Client: The target is an HTH luxR-type domain-containing protein from Streptomyces.

Target sequence: MTTTTIAKVVLARRERQVLQGLATGNTLAQVALDLKIREGTANGYLKLAKNKLSGVSDTAAAVAAGYATEAIEPPPFLDPEALFLPREQRDLVPLIARGMAAAQMATELDRPVADIRADGRDLLLTLQARNRAHLITRAWQFRILTADQVTTWLR

Starting binder: SEEEVQKAADELYKPYNAIWNVLEARYNELVASGEDKEEAEKVKKKLKVLLALLVDISGPDLTLDEVKALKVKAEELYPIFTS

Computed backbone of the complex, before any changes:
Amino acid sequence: MTTTTIAKVVLARRERQVLQGLATGNTLAQVALDLKIREGTANGYLKLAKNKLSGVSDTAAAVAAGYATEAIEPPPFLDPEALFLPREQRDLVPLIARGMAAAQMATELDRPVADIRADGRDLLLTLQARNRAHLITRAWQFRILTADQVTTWLR
Amino acid sequence: SEEEVQKAADELYKPYNAIWNVLEARYNELVASGEDKEEAEKVKKKLKVLLALLVDISGPDLTLDEVKALKVKAEELYPIFTS
């Protein structure tokens, strides 16, 4: 018996390198410097990666799709018991992974946008994430975000 | 303009992102070796302060005045990261 919910995605080498660098929380500028390419070239590889990952428009969504489709390799898992994540922060994780902006998340959760922005800042601090792309990686490592969840909206 | 604000925030972020990469690598080395737990804790505290700064610089809907204020704050904190 064989069941497949989503196909694996294979990125070109530079596309994978750029997306993996962003997934660690690094900036596109720093990734470009590390690869010894221009930032505009690195942005081009990011756009190609996004197209292959179901055409997502947001880098955080691309990282989530990248892990779910095995296009990039996540860092080692971390102990979920070592993390306390308030419900208000946890609820944002899947929406961020879908690429939703604060206004969209506010509508989805029926909450004031100012509260969503505050919870988003606190979520970054709780997960020790530098930015939204790194937040996805940290959430993956703590098993807060899983391939089963991501494949639900990639279909 | 929003483009001017985003460009200013990105330029502020770059040097402190570079410091993060250096401190994180040092922390990981200290943890892996197990050699100097006191130094590892000092580096961890630096990373905590730097994280809050980077998170604020990456925030949505910053104004140019807010980026300038963050630049002043970052400059005041700089000795902590490099000591």

All structures and binding effects discussed here are computed predictions, not measurements.

What does W20E, in the binder's first helix, do?

Consultant: It comes out far behind the starting design in the prediction. Trp20 rests against the target's Arg130, and with glutamate the binder has no reliably predicted placement. An acid might seem a natural partner for arginine, but the broad aromatic face probably matters more here.

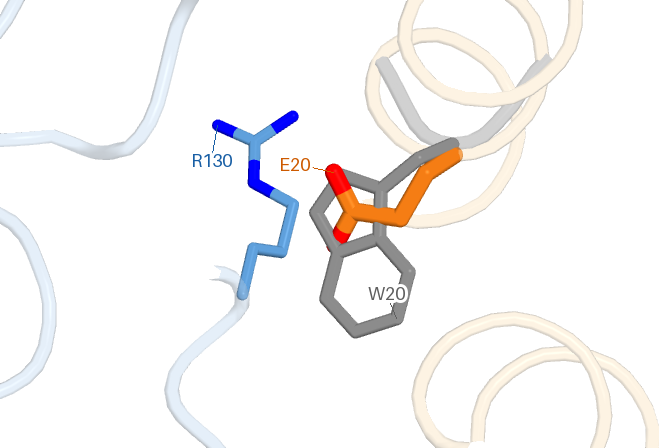
W20E overlaid on the earlier pose beside Arg130, with the old side chain gray, the new one orange and target residues blue. Each close-up shows one of several predicted models, with close polar atoms joined by dashes; the text follows the consensus of the predictions, so the two can differ.

Client: What about D56Q, in the second helix?

Consultant: That is computed to be unfavorable. Asp56 forms a salt bridge with the target's Arg121, whereas neutral glutamine finds no lasting partner, suggesting that the charge is useful. The binder's Tyr13 also shifts its hydrogen bond from the target backbone at Arg130 to that at Gly25.

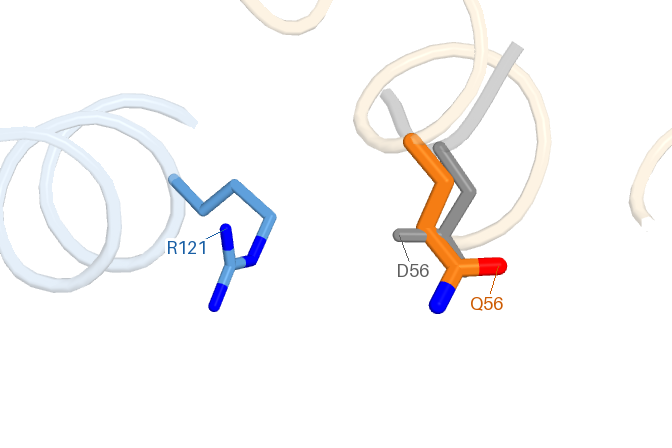
D56Q beside the target's Arg121.

Client: And D61G, in the loop after that helix?

Consultant: This mutant comes out ahead in the prediction and becomes the current lead. Asp61 lies against the target's Arg117 and forms a salt bridge with it; Gly61 instead hydrogen-bonds to it through the backbone. Glycine's flexibility may allow that approach.

Elsewhere, the binder's Tyr13 moves its hydrogen bond from the target backbone at Arg130 to Gly25 and settles against Arg130 and Asn131. Binder Asn21 loses its hydrogen bond to Arg130, and binder Leu51 its contact with target Leu125, so the benefit may not be purely local.

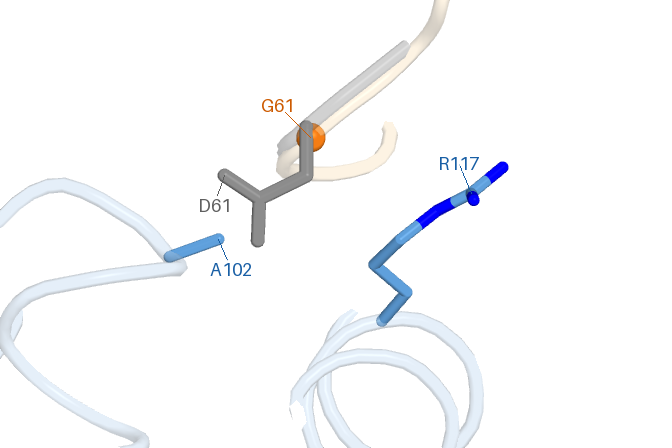
D61G near the target's Ala102 and Arg117, with the old binder overlaid on the new pose.

Client: With Gly61 carried forward, how does L51I in the second helix fare?

Consultant: It falls far behind the current lead in the prediction. Both side chains touch the target's Gln128 and Arg130, and the only contact lost is between binder Tyr13 and Arg130. Isoleucine's branching near the backbone may suit the helix less well, but the contacts don't explain so large a drop.

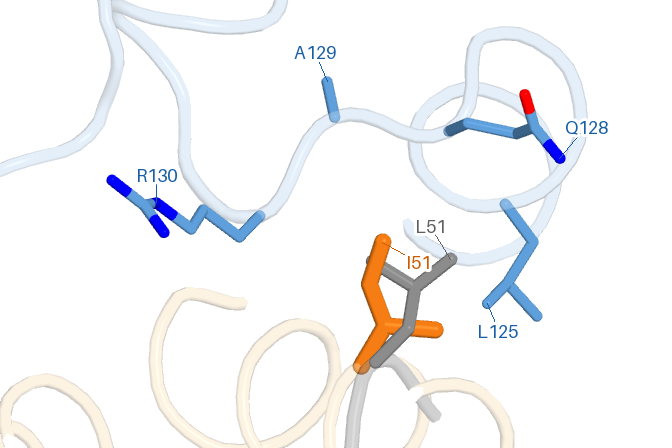
L51I among the target's Leu125, Gln128, Ala129 and Arg130.

Client: What happens with the loop mutation L62P?

Consultant: It is computed to be strongly unfavorable. Leucine and proline alike only graze the target's Arg117, so the contacts offer no explanation. Proline restricts the backbone and might distort the loop.

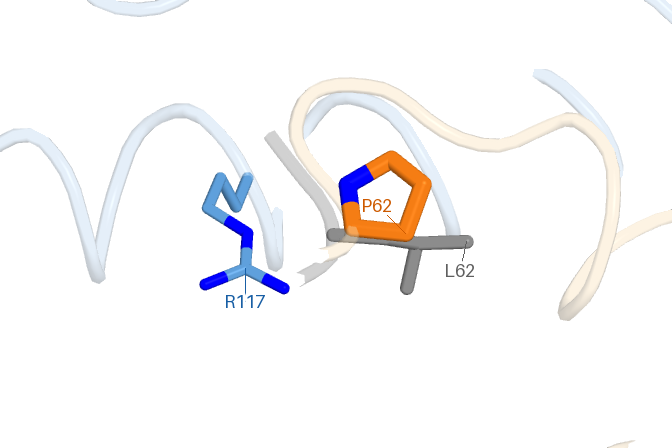
L62P near the target's Arg117.

Client: How about V55N, in the second helix?

Consultant: The prediction puts it far behind. Val55 nestles against the target's Arg121, Leu124 and Leu125, while the mutant has no dependable binding position. Asparagine is similar in size, but its polar amide is probably a poor match for two leucines and the hydrocarbon stem of an arginine.

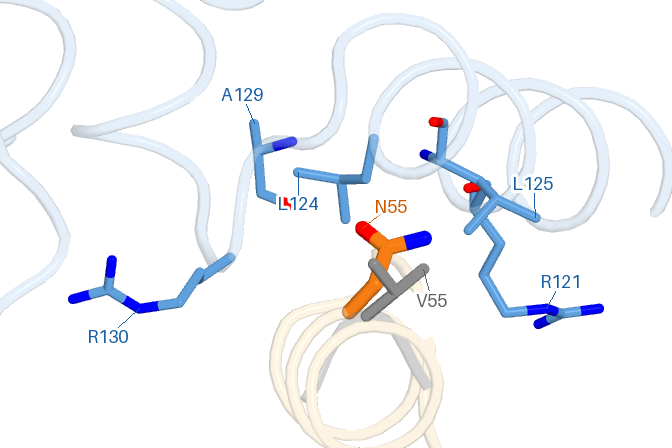
V55N overlaid on the earlier pose, facing the target's Arg121, Leu124 and Leu125.

Client: What does the neighboring D56Y do?

Consultant: This mutation is computed to be very unfavorable. In the current lead Asp56 only brushes the target's Arg121, and tyrosine lies against it more fully. Binder Asn21 regains its hydrogen bond to target Arg130, but binder Pro60 loses contact with target Gly120. The ring may displace the loop, or an acid may simply suit this arginine-rich area better.

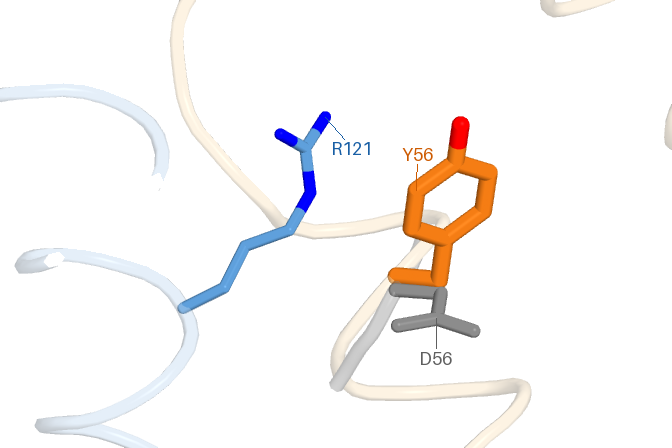
D56Y beside the target's Arg121.

Client: And L51D?

Consultant: It comes out far behind in the prediction. Leu51 leans on the target's Gln128 and Arg130; with aspartate, the binder cannot be placed with confidence. Partly burying a charge is probably costly even near arginine. Together with L51I, this suggests that both leucine's shape and its nonpolar character matter.

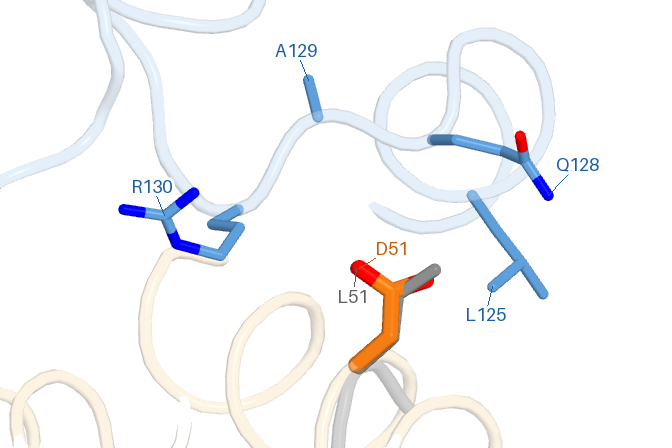
L51D overlaid on the earlier pose near the target's Leu125, Gln128 and Arg130.

Client: How does G61W compare with the current lead?

Consultant: It is computed to be unfavorable by a wide margin. Tryptophan contacts the target's Ala102 and Arg117, but glycine's backbone hydrogen bond to Arg117 disappears. On the binder, Pro60 comes away from Arg117 and Tyr13 stops packing against target Arg130 and Asn131, although Asn21 recovers its bond to Arg130. Making room for the ring seems to disturb the wider fit.

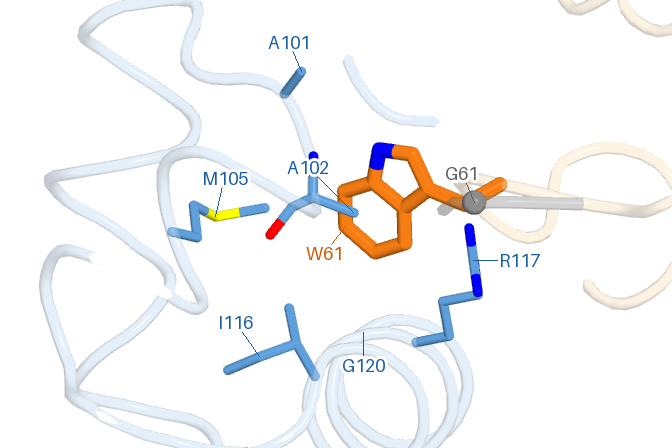
G61W with target residues including Ala102, Met105, Ile116 and Arg117.

Client: What is the result for V55M?

Consultant: This mutant lands far behind in the prediction. Valine's fit against the target's Arg121, Leu124 and Leu125 gives way to an uncertain binding arrangement. Methionine is nonpolar but longer, so, taken with V55N, the site appears to want a side chain both compact and hydrophobic.

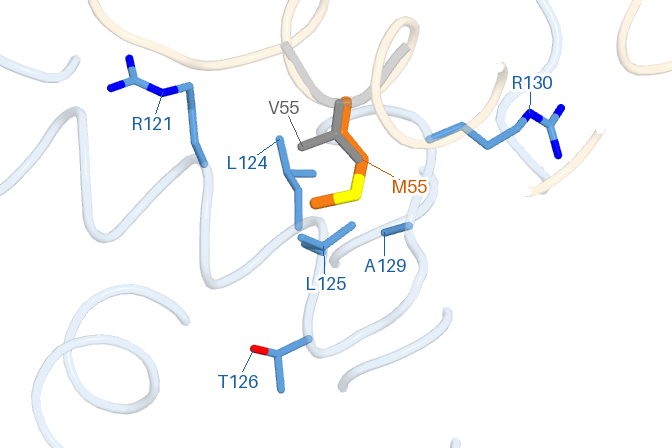
V55M overlaid on the earlier pose, facing the target's Arg121, Leu124 and Leu125.

Client: Back in the first helix, what about N17Q?

Consultant: It is computed to be highly unfavorable. Asn17 hydrogen-bonds to the target's Asn26 and Arg130 and touches Thr27. Glutamine keeps the amide, yet no convincing complex is predicted. Its extra methylene probably carries the amide past the spot where it can meet both partners.

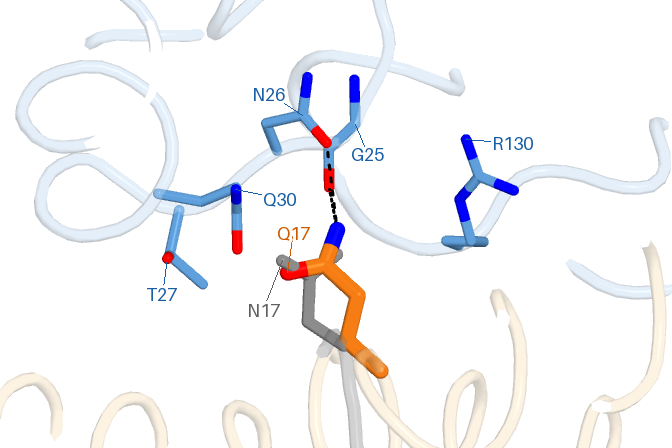
N17Q near the target's Asn26, Thr27 and Arg130.

Client: And G59F, in the loop?

Consultant: The prediction places it far behind the current lead. Gly59 hardly reaches the target's Leu124, whereas phenylalanine lies against Arg117 and Arg121. However, binder Pro60 loses Arg117, and binder Tyr13 stops packing against target Arg130, switching its hydrogen bond from the backbone of Gly25 to that of Arg130. Binder Asn21 also bonds to Arg130 again. As with G61W, added bulk may buy local contact at the expense of the overall fit.

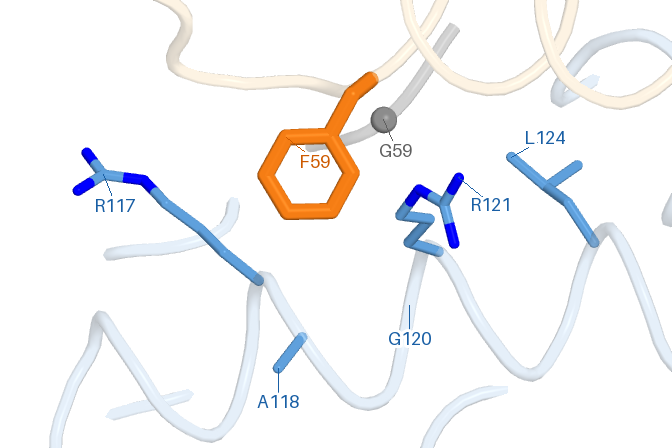
G59F among the target's Arg117, Gly120, Arg121 and Leu124.

Client: What does N17S do?

Consultant: It comes out behind in the prediction, though less severely than N17Q. Serine only skims the target's Gly25, Asn26, Thr27 and Arg130, and seems too short to reproduce asparagine's hydrogen bonds. New bonds from binder Asn21 to Arg130, and from the binder's Pro60 backbone to target Arg117, apparently do not compensate.

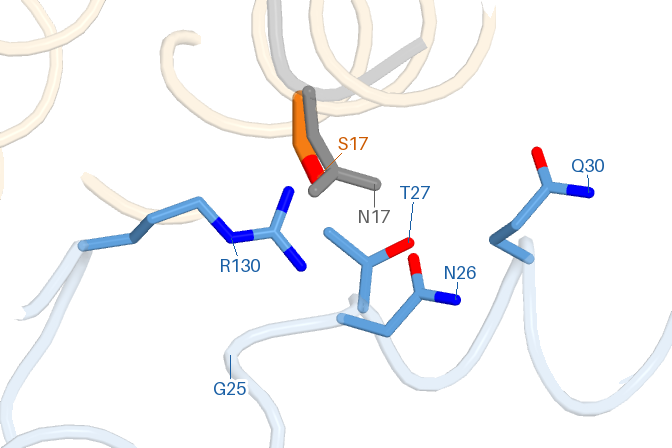
N17S near the target's Gly25, Asn26, Thr27 and Arg130.

Client: How does Y13E, one helical turn earlier, fare?

Consultant: That mutation is computed to be strongly unfavorable. Tyr13 sits against the target's Thr27, Arg130 and Asn131, and hydrogen-bonds to Asn131 and the Gly25 backbone. Glutamate leaves the binder's placement unresolved, probably because it supplies neither the ring nor a hydroxyl that can donate a hydrogen bond.

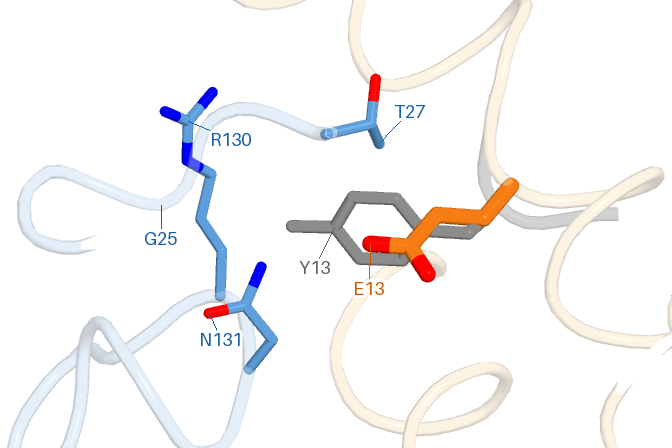
Y13E with the target's Gly25, Thr27, Arg130 and Asn131.

Client: What about L62S?

Consultant: It falls behind in the prediction, by less than L62P does. Leucine's faint contact with the target's Arg117 gives way to no persistent contact, which explains little. Both mutants would make sense if Leu62 helps support the binder's own loop.

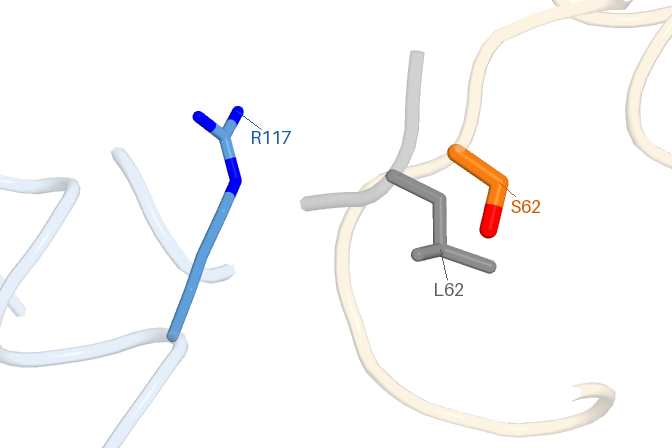
L62S near the target's Arg117.

Client: And N17L?

Consultant: The computed effect is very unfavorable. Leucine is roughly asparagine's size but cannot make its hydrogen bonds to the target's Asn26 and Arg130, and no trustworthy arrangement emerges. Alongside glutamine and serine, it suggests that this position needs both polarity and a particular reach.

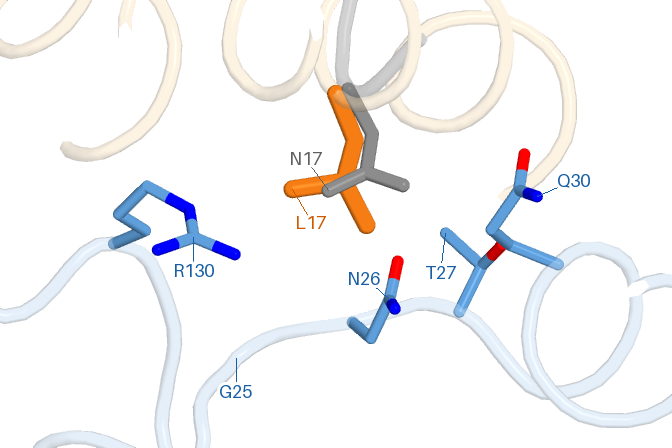
N17L overlaid on the earlier pose near the target's Asn26, Thr27 and Arg130.

Client: What happens with K14E, in the first helix?

Consultant: It comes out ahead in the prediction and joins D61G in the current lead. Lys14 touches the target's Ala29 and forms a salt bridge with its Glu39, while Glu14 only grazes Thr27, Ala29 and Gln30. Binder Asn17 also stops packing against Thr27. These losses don't explain the gain. A more negative binder might suit the site's many arginines, but that is conjecture.

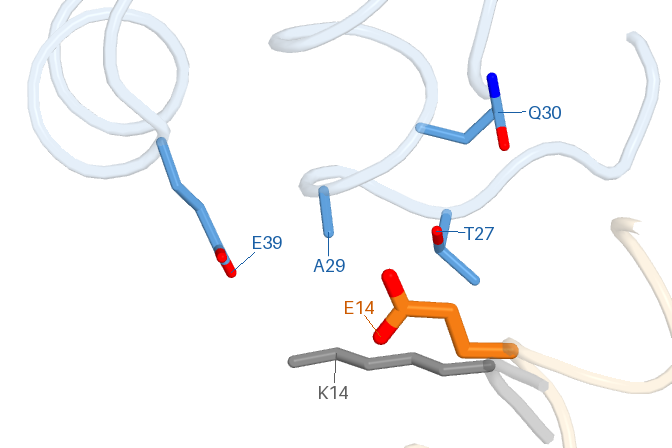
K14E beside the target's Thr27, Ala29, Gln30 and Glu39.

Client: On that background, what does S58P do at the end of the second helix?

Consultant: It is computed to be sharply unfavorable. Ser58 hydrogen-bonds to the backbone of the target's Arg130 and rests against Asn131; the proline mutant has no well-defined position on the target. Proline has neither a hydroxyl nor a backbone NH to donate a bond, and it may also deform the helix end.

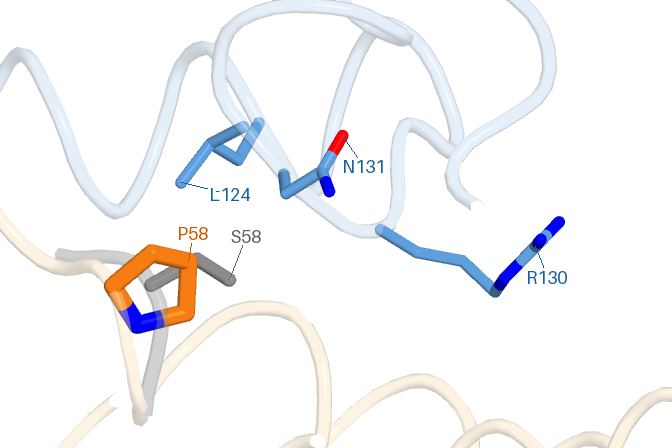
S58P overlaid on the earlier pose near the target's Leu124, Arg130 and Asn131.

Client: How about Y13I?

Consultant: This mutant comes out far behind in the prediction. Isoleucine cannot make tyrosine's hydrogen bonds to the target's Gly25 and Asn131, or lay a flat ring against Thr27 and Arg130, and the modelled complex becomes unreliable. With Y13E, this suggests that neither polarity nor hydrophobicity alone is enough.

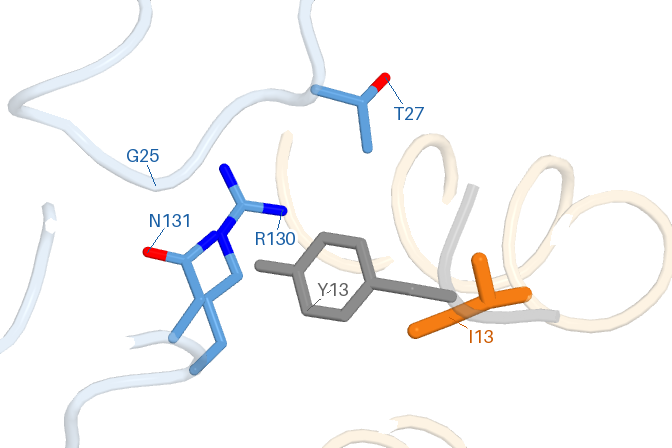
Y13I with the target's Gly25, Thr27, Arg130 and Asn131.

Client: Which design is best overall?

Consultant: The K14E/D61G mutant, which comes out far ahead of the starting design and has a confidently predicted interface.

Its sequence is: SEEEVQKAADELYEPYNAIWNVLEARYNELVASGEDKEEAEKVKKKLKVLLALLVDISGPGLTLDEVKALKVKAEELYPIFTS

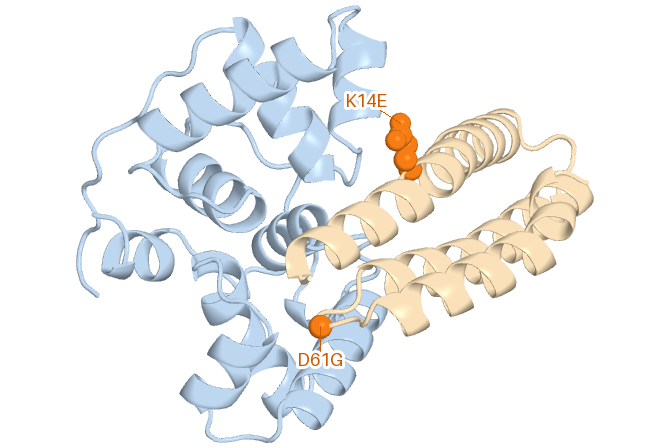
The whole final complex, with the target pale blue, the binder pale orange and the K14E/D61G positions as orange spheres.

Client: What does this target want from a binder?

Consultant: The predictions favor surrounding the target's Arg130 and the nearby Gly25 to Thr27 loop with closely fitted side chains. On the binder's first helix, that means a ring with a hydroxyl at Tyr13, a short amide at Asn17 and a broad aromatic face at Trp20. On the second, they favor leucine at 51, compact hydrophobic Val55 against the target's Leu124 and Leu125, an acid at 56 near its Arg121, and a small hydrogen-bond donor at Ser58. In the final model the binder's Asn21, Leu54 and Glu66 also engage the target's Asn26, Arg130 and Arg117, respectively, though no mutant tests them.

Among the residues compared, the predictions prefer glutamate at binder position 14, and a loop with Gly59, Gly61 and Leu62 whose backbone meets the target's Arg117. They disfavor bulky rings at 56, 59 and 61 despite the added contacts, proline at 58 or 62, and a longer or polar residue at 55. Although the site is rich in arginine, they also weigh against putting acids in place of the binder's Tyr13, Trp20 or Leu51.